The target is the DRBM domain-containing protein from Agaricomycetes.

Target sequence: MSSHYRMQLNNIVAQQRRALTYREVATGPKHDPLWTVAVYVNMVEFGRAVGKNLNATKEEAARQALALISQGY

Starting nanobody (VHH), numbered sequentially along the chain, and the first reference: QVQLAESGGGLVQPGGSLRLSCSASGGTEDFLGGGWYRQAPGKQRELVASIINFSNGYTNYADSVKGRFTISRDNVEKRVYLEMNNLKPEDTAVYYCNAVDVDGAYWGQGTQVTVSS

The two are predicted to dock like this:
Amino acid sequence: MSSHYRMQLNNIVAQQRRALTYREVATGPKHDPLWTVAVYVNMVEFGRAVGKNLNATKEEAARQALALISQGY
Amino acid sequence: QVQLAESGGGLVQPGGSLRLSCSASGGTEDFLGGGWYRQAPGKQRELVASIINFSNGYTNYADSVKGRFTISRDNVEKRVYLEMNNLKPEDTAVYYCNAVDVDGAYWGQGTQVTVSS
């Protein structure tokens, strides 16, 4: 299992001279929040994930963005 | 097993129009994006147009087709279209639809577009 999708995404986006931003929103009860993470490349949404673990949710959103970039997006 | 099917290709005169359609079948499709590629004889396959399936449906086009081709998505029917207007002989190629998920890319079998008088 690759666990460094955010690092890989940061590297390729920087190489392409494109901007990278994340948006993180918590919903639901404070003791058990549900996270939504969206990844933007040059202000275009390239990935979005929902999950209970923030770091894992960020990694999944980054994985989606990498999948698009690998296909030339 | 995801399968993509193209339709709408054919023979058309210069200046004419065609609309290509791509449908997906098999499995649950949480595609991240889709697109159209083309390959003319003796040339490398090239991206024609792409669309990202997230909130704003961001589109991108090859310079050679900007202003003439439009990619769009039907969110309800999960179809991707390529409207091709003002067709030129240089657009002659096999057109392939493509879809992307986290596991990789899926491709259709291709549909021939021929622009000739």

All structures and binding outcomes described here are computed predictions, not laboratory measurements.

## Mutant 1: S50W/I52A/A105Y

Two edits fall in CDR2 and one in CDR3. In the reference, the binder's Ser50 rests against target Tyr73, Ile52 sits among target Phe46, Leu68 and Tyr73, and Ala105 touches target Gln71. The mutant is expected to be a far weaker binder, so the reference stands. The model settles on no reliable placement, leaving no new contacts to interpret. Size may be the problem: Trp is much bulkier than Ser, while Ala covers much less nonpolar surface than Ile. The three edits cannot be separated.

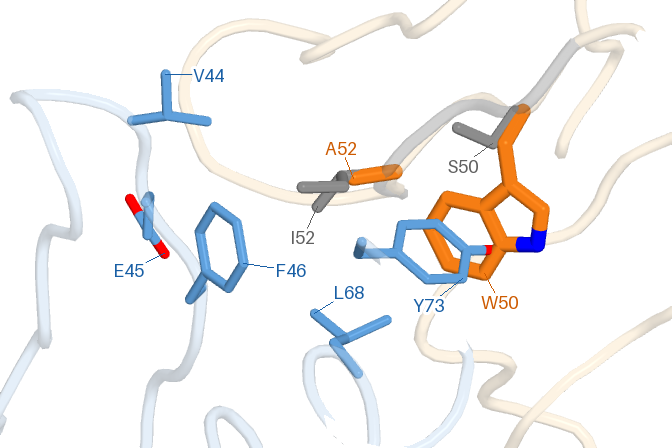
Close-up of I52A and S50W, with the mutant laid onto the earlier design's pose; old side chains are gray, new ones orange, and target residues Val44, Glu45, Phe46, Leu68 and Tyr73 blue. Each close-up shows one of several predicted models, with close polar atoms joined by dashes; the discussion ignores those that don't recur across predictions.

## Mutant 2: I52Y/F54Q/S55R

All three edits are in CDR2. Ile52 has the contacts just described; Phe54 spans target Glu45, Phe46, Gly47 and Arg48; Ser55 hydrogen-bonds to target Glu45. Predicted affinity decreases sharply, and the reference is kept. Again the interface is not modelled with confidence, so the fate of each contact is unknown. One plausible contributor is F54Q, which puts a polar side chain where a large aromatic one had covered Phe46.

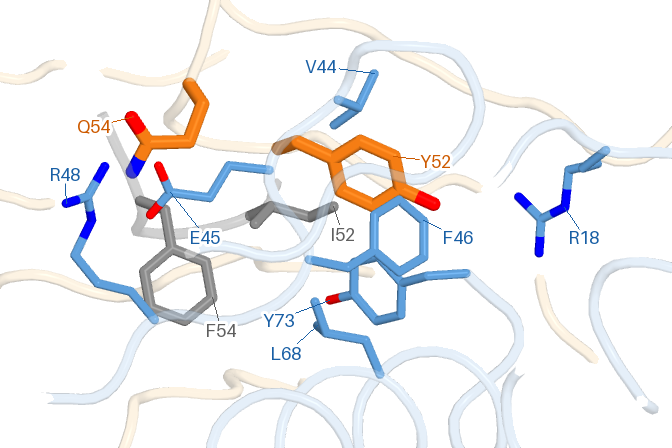
Close-up of I52Y and F54Q with target residues Arg18, Val44, Glu45, Phe46, Arg48, Leu68 and Tyr73.

## Mutant 3: F54L/Y58W/V102I

Here Phe54 is trimmed to Leu, while Tyr58, a CDR2 residue against target Val44, becomes Trp. In CDR3, Val102, which lies on target Arg63 and Gln64, becomes Ile. The mutant ranks level with the reference, which is therefore retained. Leu54 keeps Glu45, Phe46 and Gly47 but loses Arg48; Trp58 keeps Val44 and adds Tyr73; Ile102 holds the same two residues as Val. Elsewhere, the binder's Val100 loses target Ala67. All three replacements remain nonpolar or aromatic, and their small gains and losses may roughly cancel.

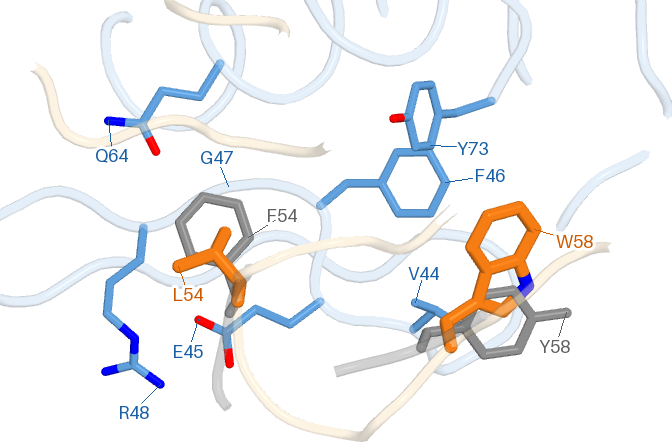
Close-up of F54L and Y58W with target residues Val44, Glu45, Phe46, Gly47, Arg48, Gln64 and Tyr73.

## Mutant 4: G35Y/S50I

Gly35, in CDR1, makes only marginal contact with target Tyr73, the same residue Ser50 leans on from CDR2. This mutant ranks far lower than the reference, which remains in place. No dependable pose emerges, so neither new side chain can be assigned a contact. Replacing Gly, which has no side chain, with bulky Tyr probably demands room that this part of the interface lacks, though S50I may share the blame.

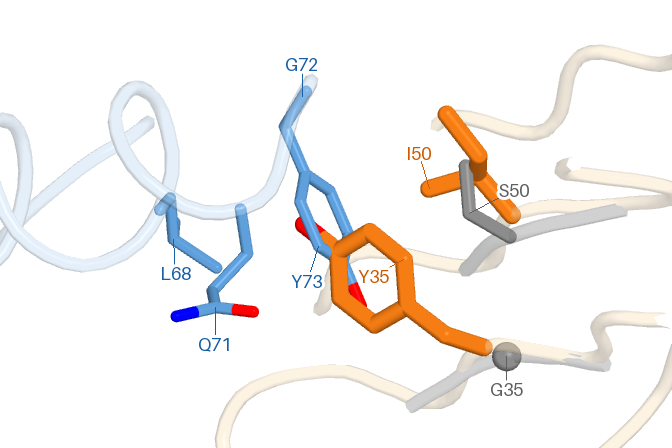
Close-up of G35Y and S50I, with the mutant laid onto the earlier design's pose, and target residues Leu68, Gln71, Gly72 and Tyr73.

## Mutant 5: G33L/D101G

Gly33 in CDR1 grazes target Leu68 and Tyr73, and Asp101 in CDR3 grazes target Ala67. The mutant is expected to be a weaker binder, and the reference carries on. Leu33 does make firmer contact with Leu68 and Tyr73, while Gly101 still only brushes Ala67. But the binder's Gly34 loses its backbone hydrogen bond to Tyr73, and Ile52 loses both Leu68 and Tyr73. The larger Leu33 may be gaining its contacts at its neighbors' expense.

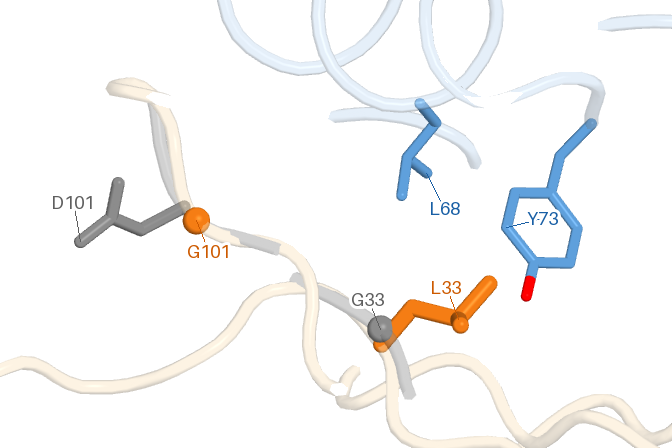
Close-up of G33L and D101G with target residues Leu68 and Tyr73.

## Mutant 6: L32F/Y58H

Leu32, in CDR1, packs against target Gln64 and Leu68, and Tyr58 against target Val44. With both changed, predicted affinity decreases and the reference is unchanged. Phe32 retains Leu32's contacts and adds Ala67, His58 still reaches Val44, and the binder's Asn98 gains a hydrogen bond to Tyr73. Nothing in these contacts explains the decline. His is smaller and more polar than Tyr, which may suit Val44 less well, but that is a tentative reading.

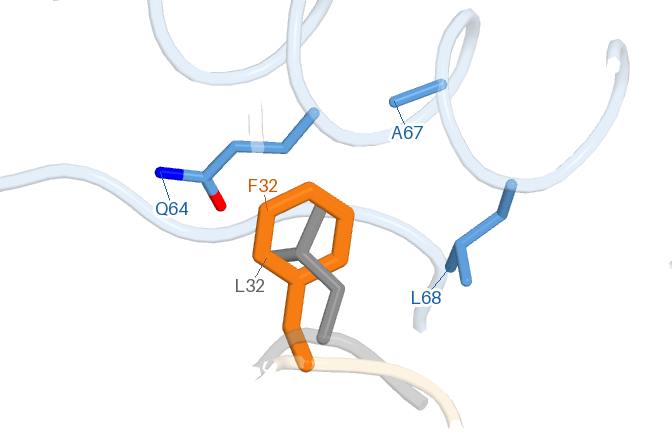
Close-up of L32F with target residues Gln64, Ala67 and Leu68.

## Mutant 7: L32R/I51V

Leu32 is edited again, this time to a charged residue, alongside Ile51 in CDR2, which has only slight contact with target Tyr73. The mutant ranks lower, leaving the reference as it was. Arg32 replaces the nonpolar packing with a hydrogen bond to Gln64, and Val51 behaves much like Ile51. New hydrogen bonds to the target also come from the Gly35 backbone and from Asn98, yet Phe54 gives up Glu45, Phe46 and Gly47. The added polar contacts probably do not repay that lost packing.

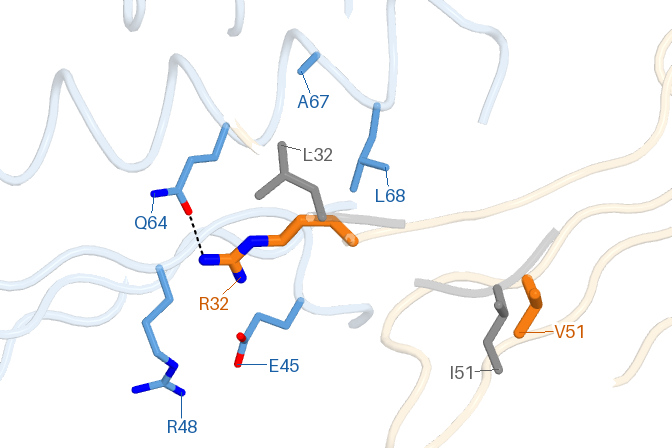
Close-up of L32R and I51V with target residues Glu45, Arg48, Gln64, Ala67 and Leu68.

## Mutant 8: F54Y/V100L

Phe54 covers the Glu45 to Arg48 stretch of the target, and Val100, in CDR3, nestles among target Ala67, Leu68, Gln71 and Tyr73. Although both edits look conservative, the mutant is expected to be a far weaker binder, and the reference holds. Its interface is not confidently placed, so the contacts cannot say which edit matters. Tyr adds a polar hydroxyl and Leu adds bulk; either could disturb a close fit.

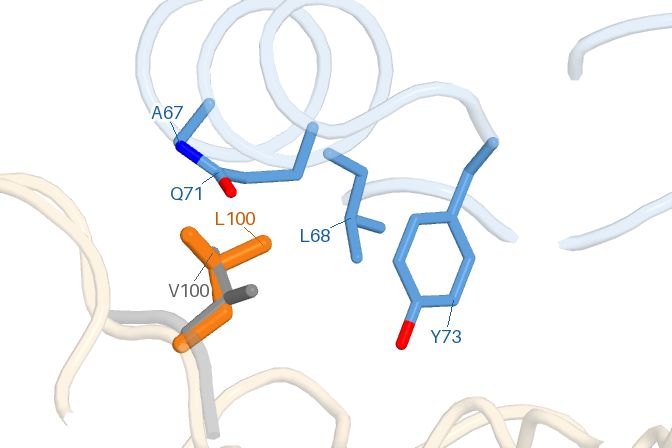
Close-up of V100L with target residues Ala67, Leu68, Gln71 and Tyr73.

## Mutant 9: S50V/D101T

Ser50 rests on target Tyr73, and Asp101 barely meets target Ala67. Predicted affinity increases, and this mutant becomes the reference. Val50 stays on Tyr73 and Thr101 stays at the edge of Ala67. Around them, the binder's Leu47 gains target Gly72 and Asn98 gains a hydrogen bond to Gln71, while Phe54 loses Arg48. Val offers Tyr73 a more nonpolar surface than Ser does, a likely benefit, though D101T may contribute too.

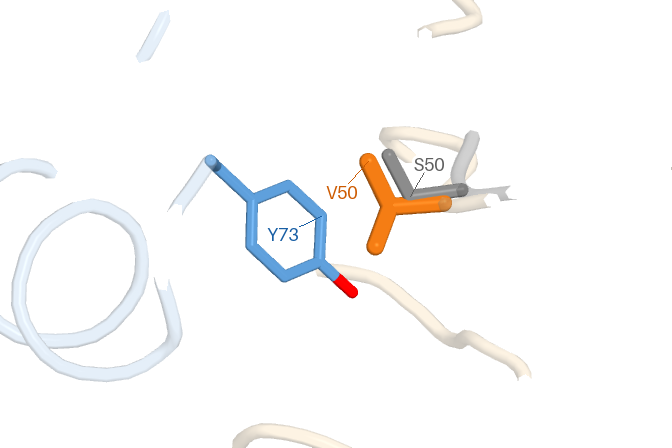
Close-up of S50V with target residue Tyr73.

## Mutant 10: G33A/I52F/S55G

In the new reference, Gly33 skims target Leu68 and Tyr73, Ile52 packs on Phe46, Leu68 and Tyr73, and Ser55 no longer has a steady contact with the target. The triple mutant ranks higher and takes over as the reference. Phe52 keeps all of Ile52's contacts and adds Val44; Ala33 grazes Leu68, and Gly55 grazes Glu45. Phe54 regains Arg48 and adds Leu68. Some contacts are lost, including the Gly34 backbone hydrogen bond to Tyr73, while Tyr37 now hydrogen-bonds to Tyr73 rather than to the backbone of Gln71. The larger aromatic surface of Phe52 is a reasonable explanation, but the edits were not tested apart.

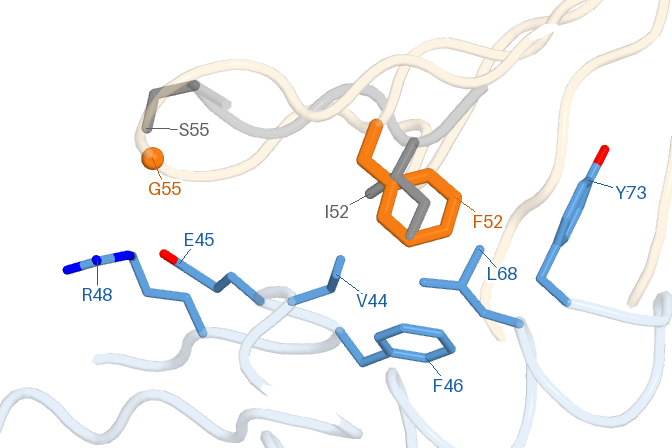
Close-up of I52F and S55G with target residues Val44, Glu45, Phe46, Arg48, Leu68 and Tyr73.

## Mutant 11: V50S/F52R

This mutant returns position 50 to Ser and replaces Phe52, which lies across target Val44, Phe46, Leu68 and Tyr73, with Arg. It is expected to be a much weaker binder, so the reference stays. Ser50 still touches Tyr73, but Arg52 keeps only Phe46 and Tyr73, and Tyr37 loses its hydrogen bond to Tyr73. A charged side chain is probably a poor substitute for Phe beside nonpolar Val44 and Leu68.

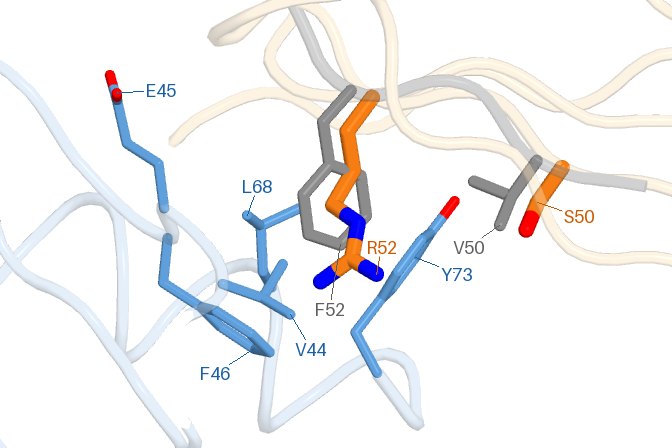
Close-up of F52R and V50S with target residues Val44, Glu45, Phe46, Leu68 and Tyr73.

## Mutant 12: F31I/F52R

F52R appears again, now with an edit to Phe31, a CDR1 residue that has no steady contact with the target. The mutant ranks far below the reference, which is kept. Arg52 gains a hydrogen bond to the backbone of Glu45 but again loses Val44 and Leu68, while Ile31 remains clear of the target. Tyr37 loses its hydrogen bond to Tyr73, and Phe54 loses Arg48. The new hydrogen bond apparently cannot make up for the missing nonpolar contact.

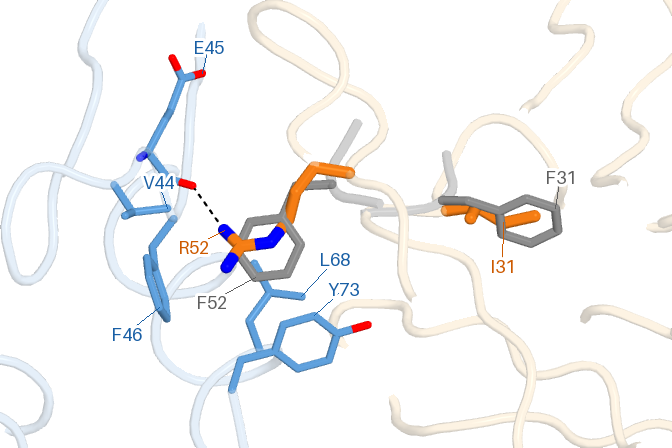
Close-up of F52R and F31I with target residues Val44, Glu45, Phe46, Leu68 and Tyr73.

## Mutant 13: F31I/N56S

Phe31 in CDR1 and Asn56 in CDR2 both lack steady contact with the target. With these edits, predicted affinity increases, and the mutant becomes the reference. Ile31 and Ser56 make no steady contact either, and no other contact changes are seen. The interface therefore does not explain the gain; an indirect effect on the loops is possible but not shown.

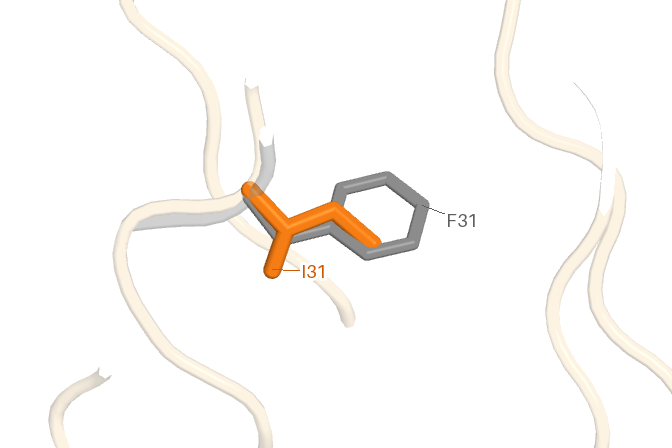
Close-up of F31I, with no target residue close enough to be drawn.

## Mutant 14: F54N/V102Y

Phe54 now spans target Glu45 through Arg48 and also Leu68, while Val102 packs on Arg63 and Gln64. The double mutant ranks far lower, and the reference remains. Asn54 holds only Glu45, including a hydrogen bond to its backbone. Tyr102 keeps both of Val102's neighbors and adds hydrogen bonds to Glu60 and Gln64, but the binder's Asp103 loses its salt bridge with Arg63. Small, polar Asn probably cannot replace the broad nonpolar cover of Phe.

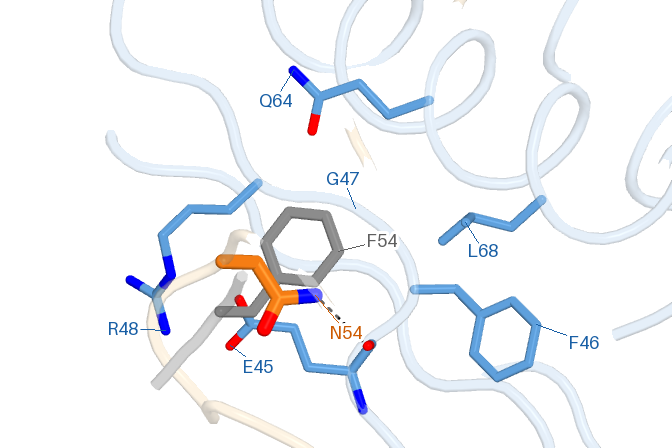
Close-up of F54N with target residues Glu45, Phe46, Gly47, Arg48, Gln64 and Leu68.

## Mutant 15: F54L/T101D

Leu returns at position 54, and Thr101, at the margin of target Ala67, reverts to Asp. The mutant is expected to be a weaker binder, and the reference is retained. Leu54 keeps Glu45, Phe46 and Gly47 but not Arg48 or Leu68. Asp101 still just brushes Ala67, and the Gly55 backbone gains a hydrogen bond to Glu45. Leu's smaller surface may account for part of the drop; the share due to T101D is unclear.

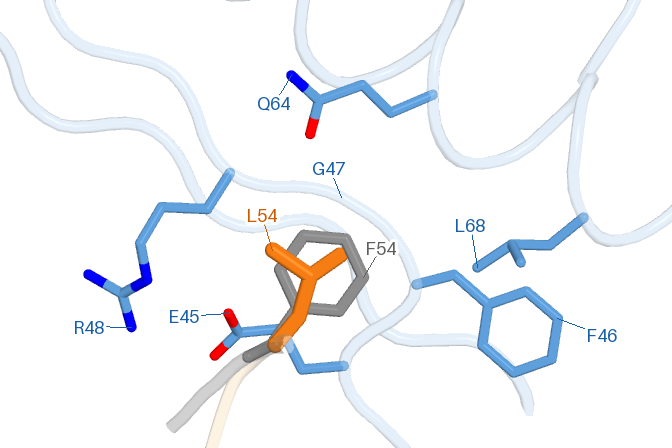
Close-up of F54L with target residues Glu45, Phe46, Gly47, Arg48, Gln64 and Leu68.

## Mutant 16: L32I/V100K

Leu32 packs on target Gln64 and Leu68, and Val100 on target Leu68 and Gln71. Changing both sharply decreases predicted affinity, leaving the reference in place. The modelled interface is too uncertain to give new contacts. Lys brings a positive charge to a spot where Val met nonpolar Leu68, a likely penalty, although L32I cannot be cleared.

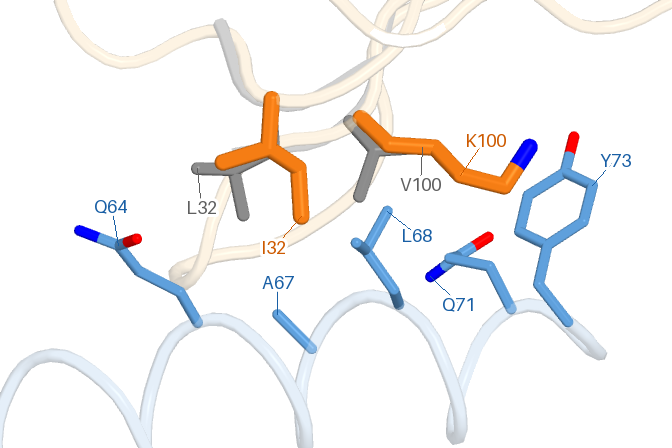
Close-up of V100K and L32I, with the mutant laid onto the earlier design's pose, and target residues Gln64, Ala67, Leu68, Gln71 and Tyr73.

## Mutant 17: V102Q/D103Y

These neighboring CDR3 residues both meet target Arg63: Val102 by packing, with Gln64 alongside, and Asp103 through a salt bridge. The mutant is expected to be a far weaker binder, and the reference stands. Gln102 hydrogen-bonds to Arg63 but loses Gln64, while Tyr103 has no steady target contact. Uncharged Tyr cannot replace Asp's salt bridge with Arg63, which probably contributes to the loss.

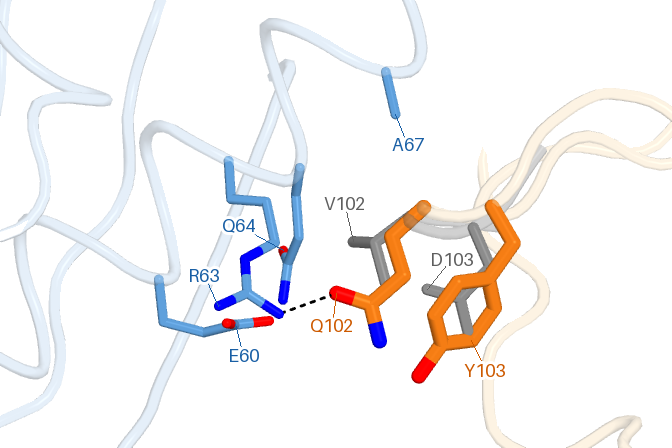
Close-up of V102Q and D103Y with target residues Glu60, Arg63, Gln64 and Ala67.

## What this target wants from a binder

The best design is the F31I/N56S mutant, which also carries the edits from S50V/D101T and G33A/I52F/S55G. It is predicted to bind far more strongly than the starting nanobody.

Final sequence: QVQLAESGGGLVQPGGSLRLSCSASGGTEDILAGGWYRQAPGKQRELVAVIFNFGSGYTNYADSVKGRFTISRDNVEKRVYLEMNNLKPEDTAVYYCNAVTVDGAYWGQGTQVTVSS

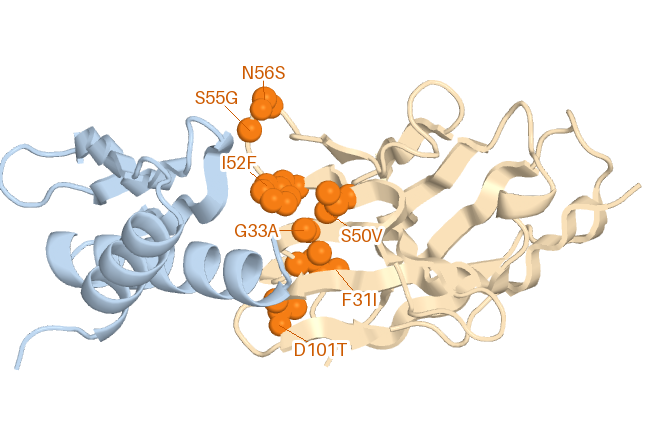
The whole final complex, with the target pale blue, the binder pale orange, and side chains that differ from the start shown as orange spheres.

The predictions favor a nonpolar CDR2 surface against the target's Val44, Phe46, Leu68 and Tyr73. Phe is the best residue seen at position 52, and both mutants with Arg there fall far behind. Position 54 also favors Phe: Leu ranges from neutral to worse, and Tyr, Gln and Asn all appear in much weaker mutants. Val at position 50 suits Tyr73, whereas the mutants with Trp or Ile there do poorly, always with other edits present.

In CDR1, Leu32 is the best choice so far, since mutants with Phe, Arg or Ile all rank lower. Small residues look safest at positions 33 and 35. In CDR3, the predictions favor keeping Val100 near Leu68 and Gln71, a compact nonpolar residue at 102 (Val, with Ile apparently tolerated), and Asp103 to pair with Arg63.

What to avoid, then, is charge or strong polarity in the nonpolar patch, bulk where Gly or Ala fits, and loss of the acidic partner for Arg63. Because every mutant combined edits, these are preferences rather than isolated effects, and the gain from F31I/N56S is a reminder that residues away from the interface can matter for reasons the contacts do not show.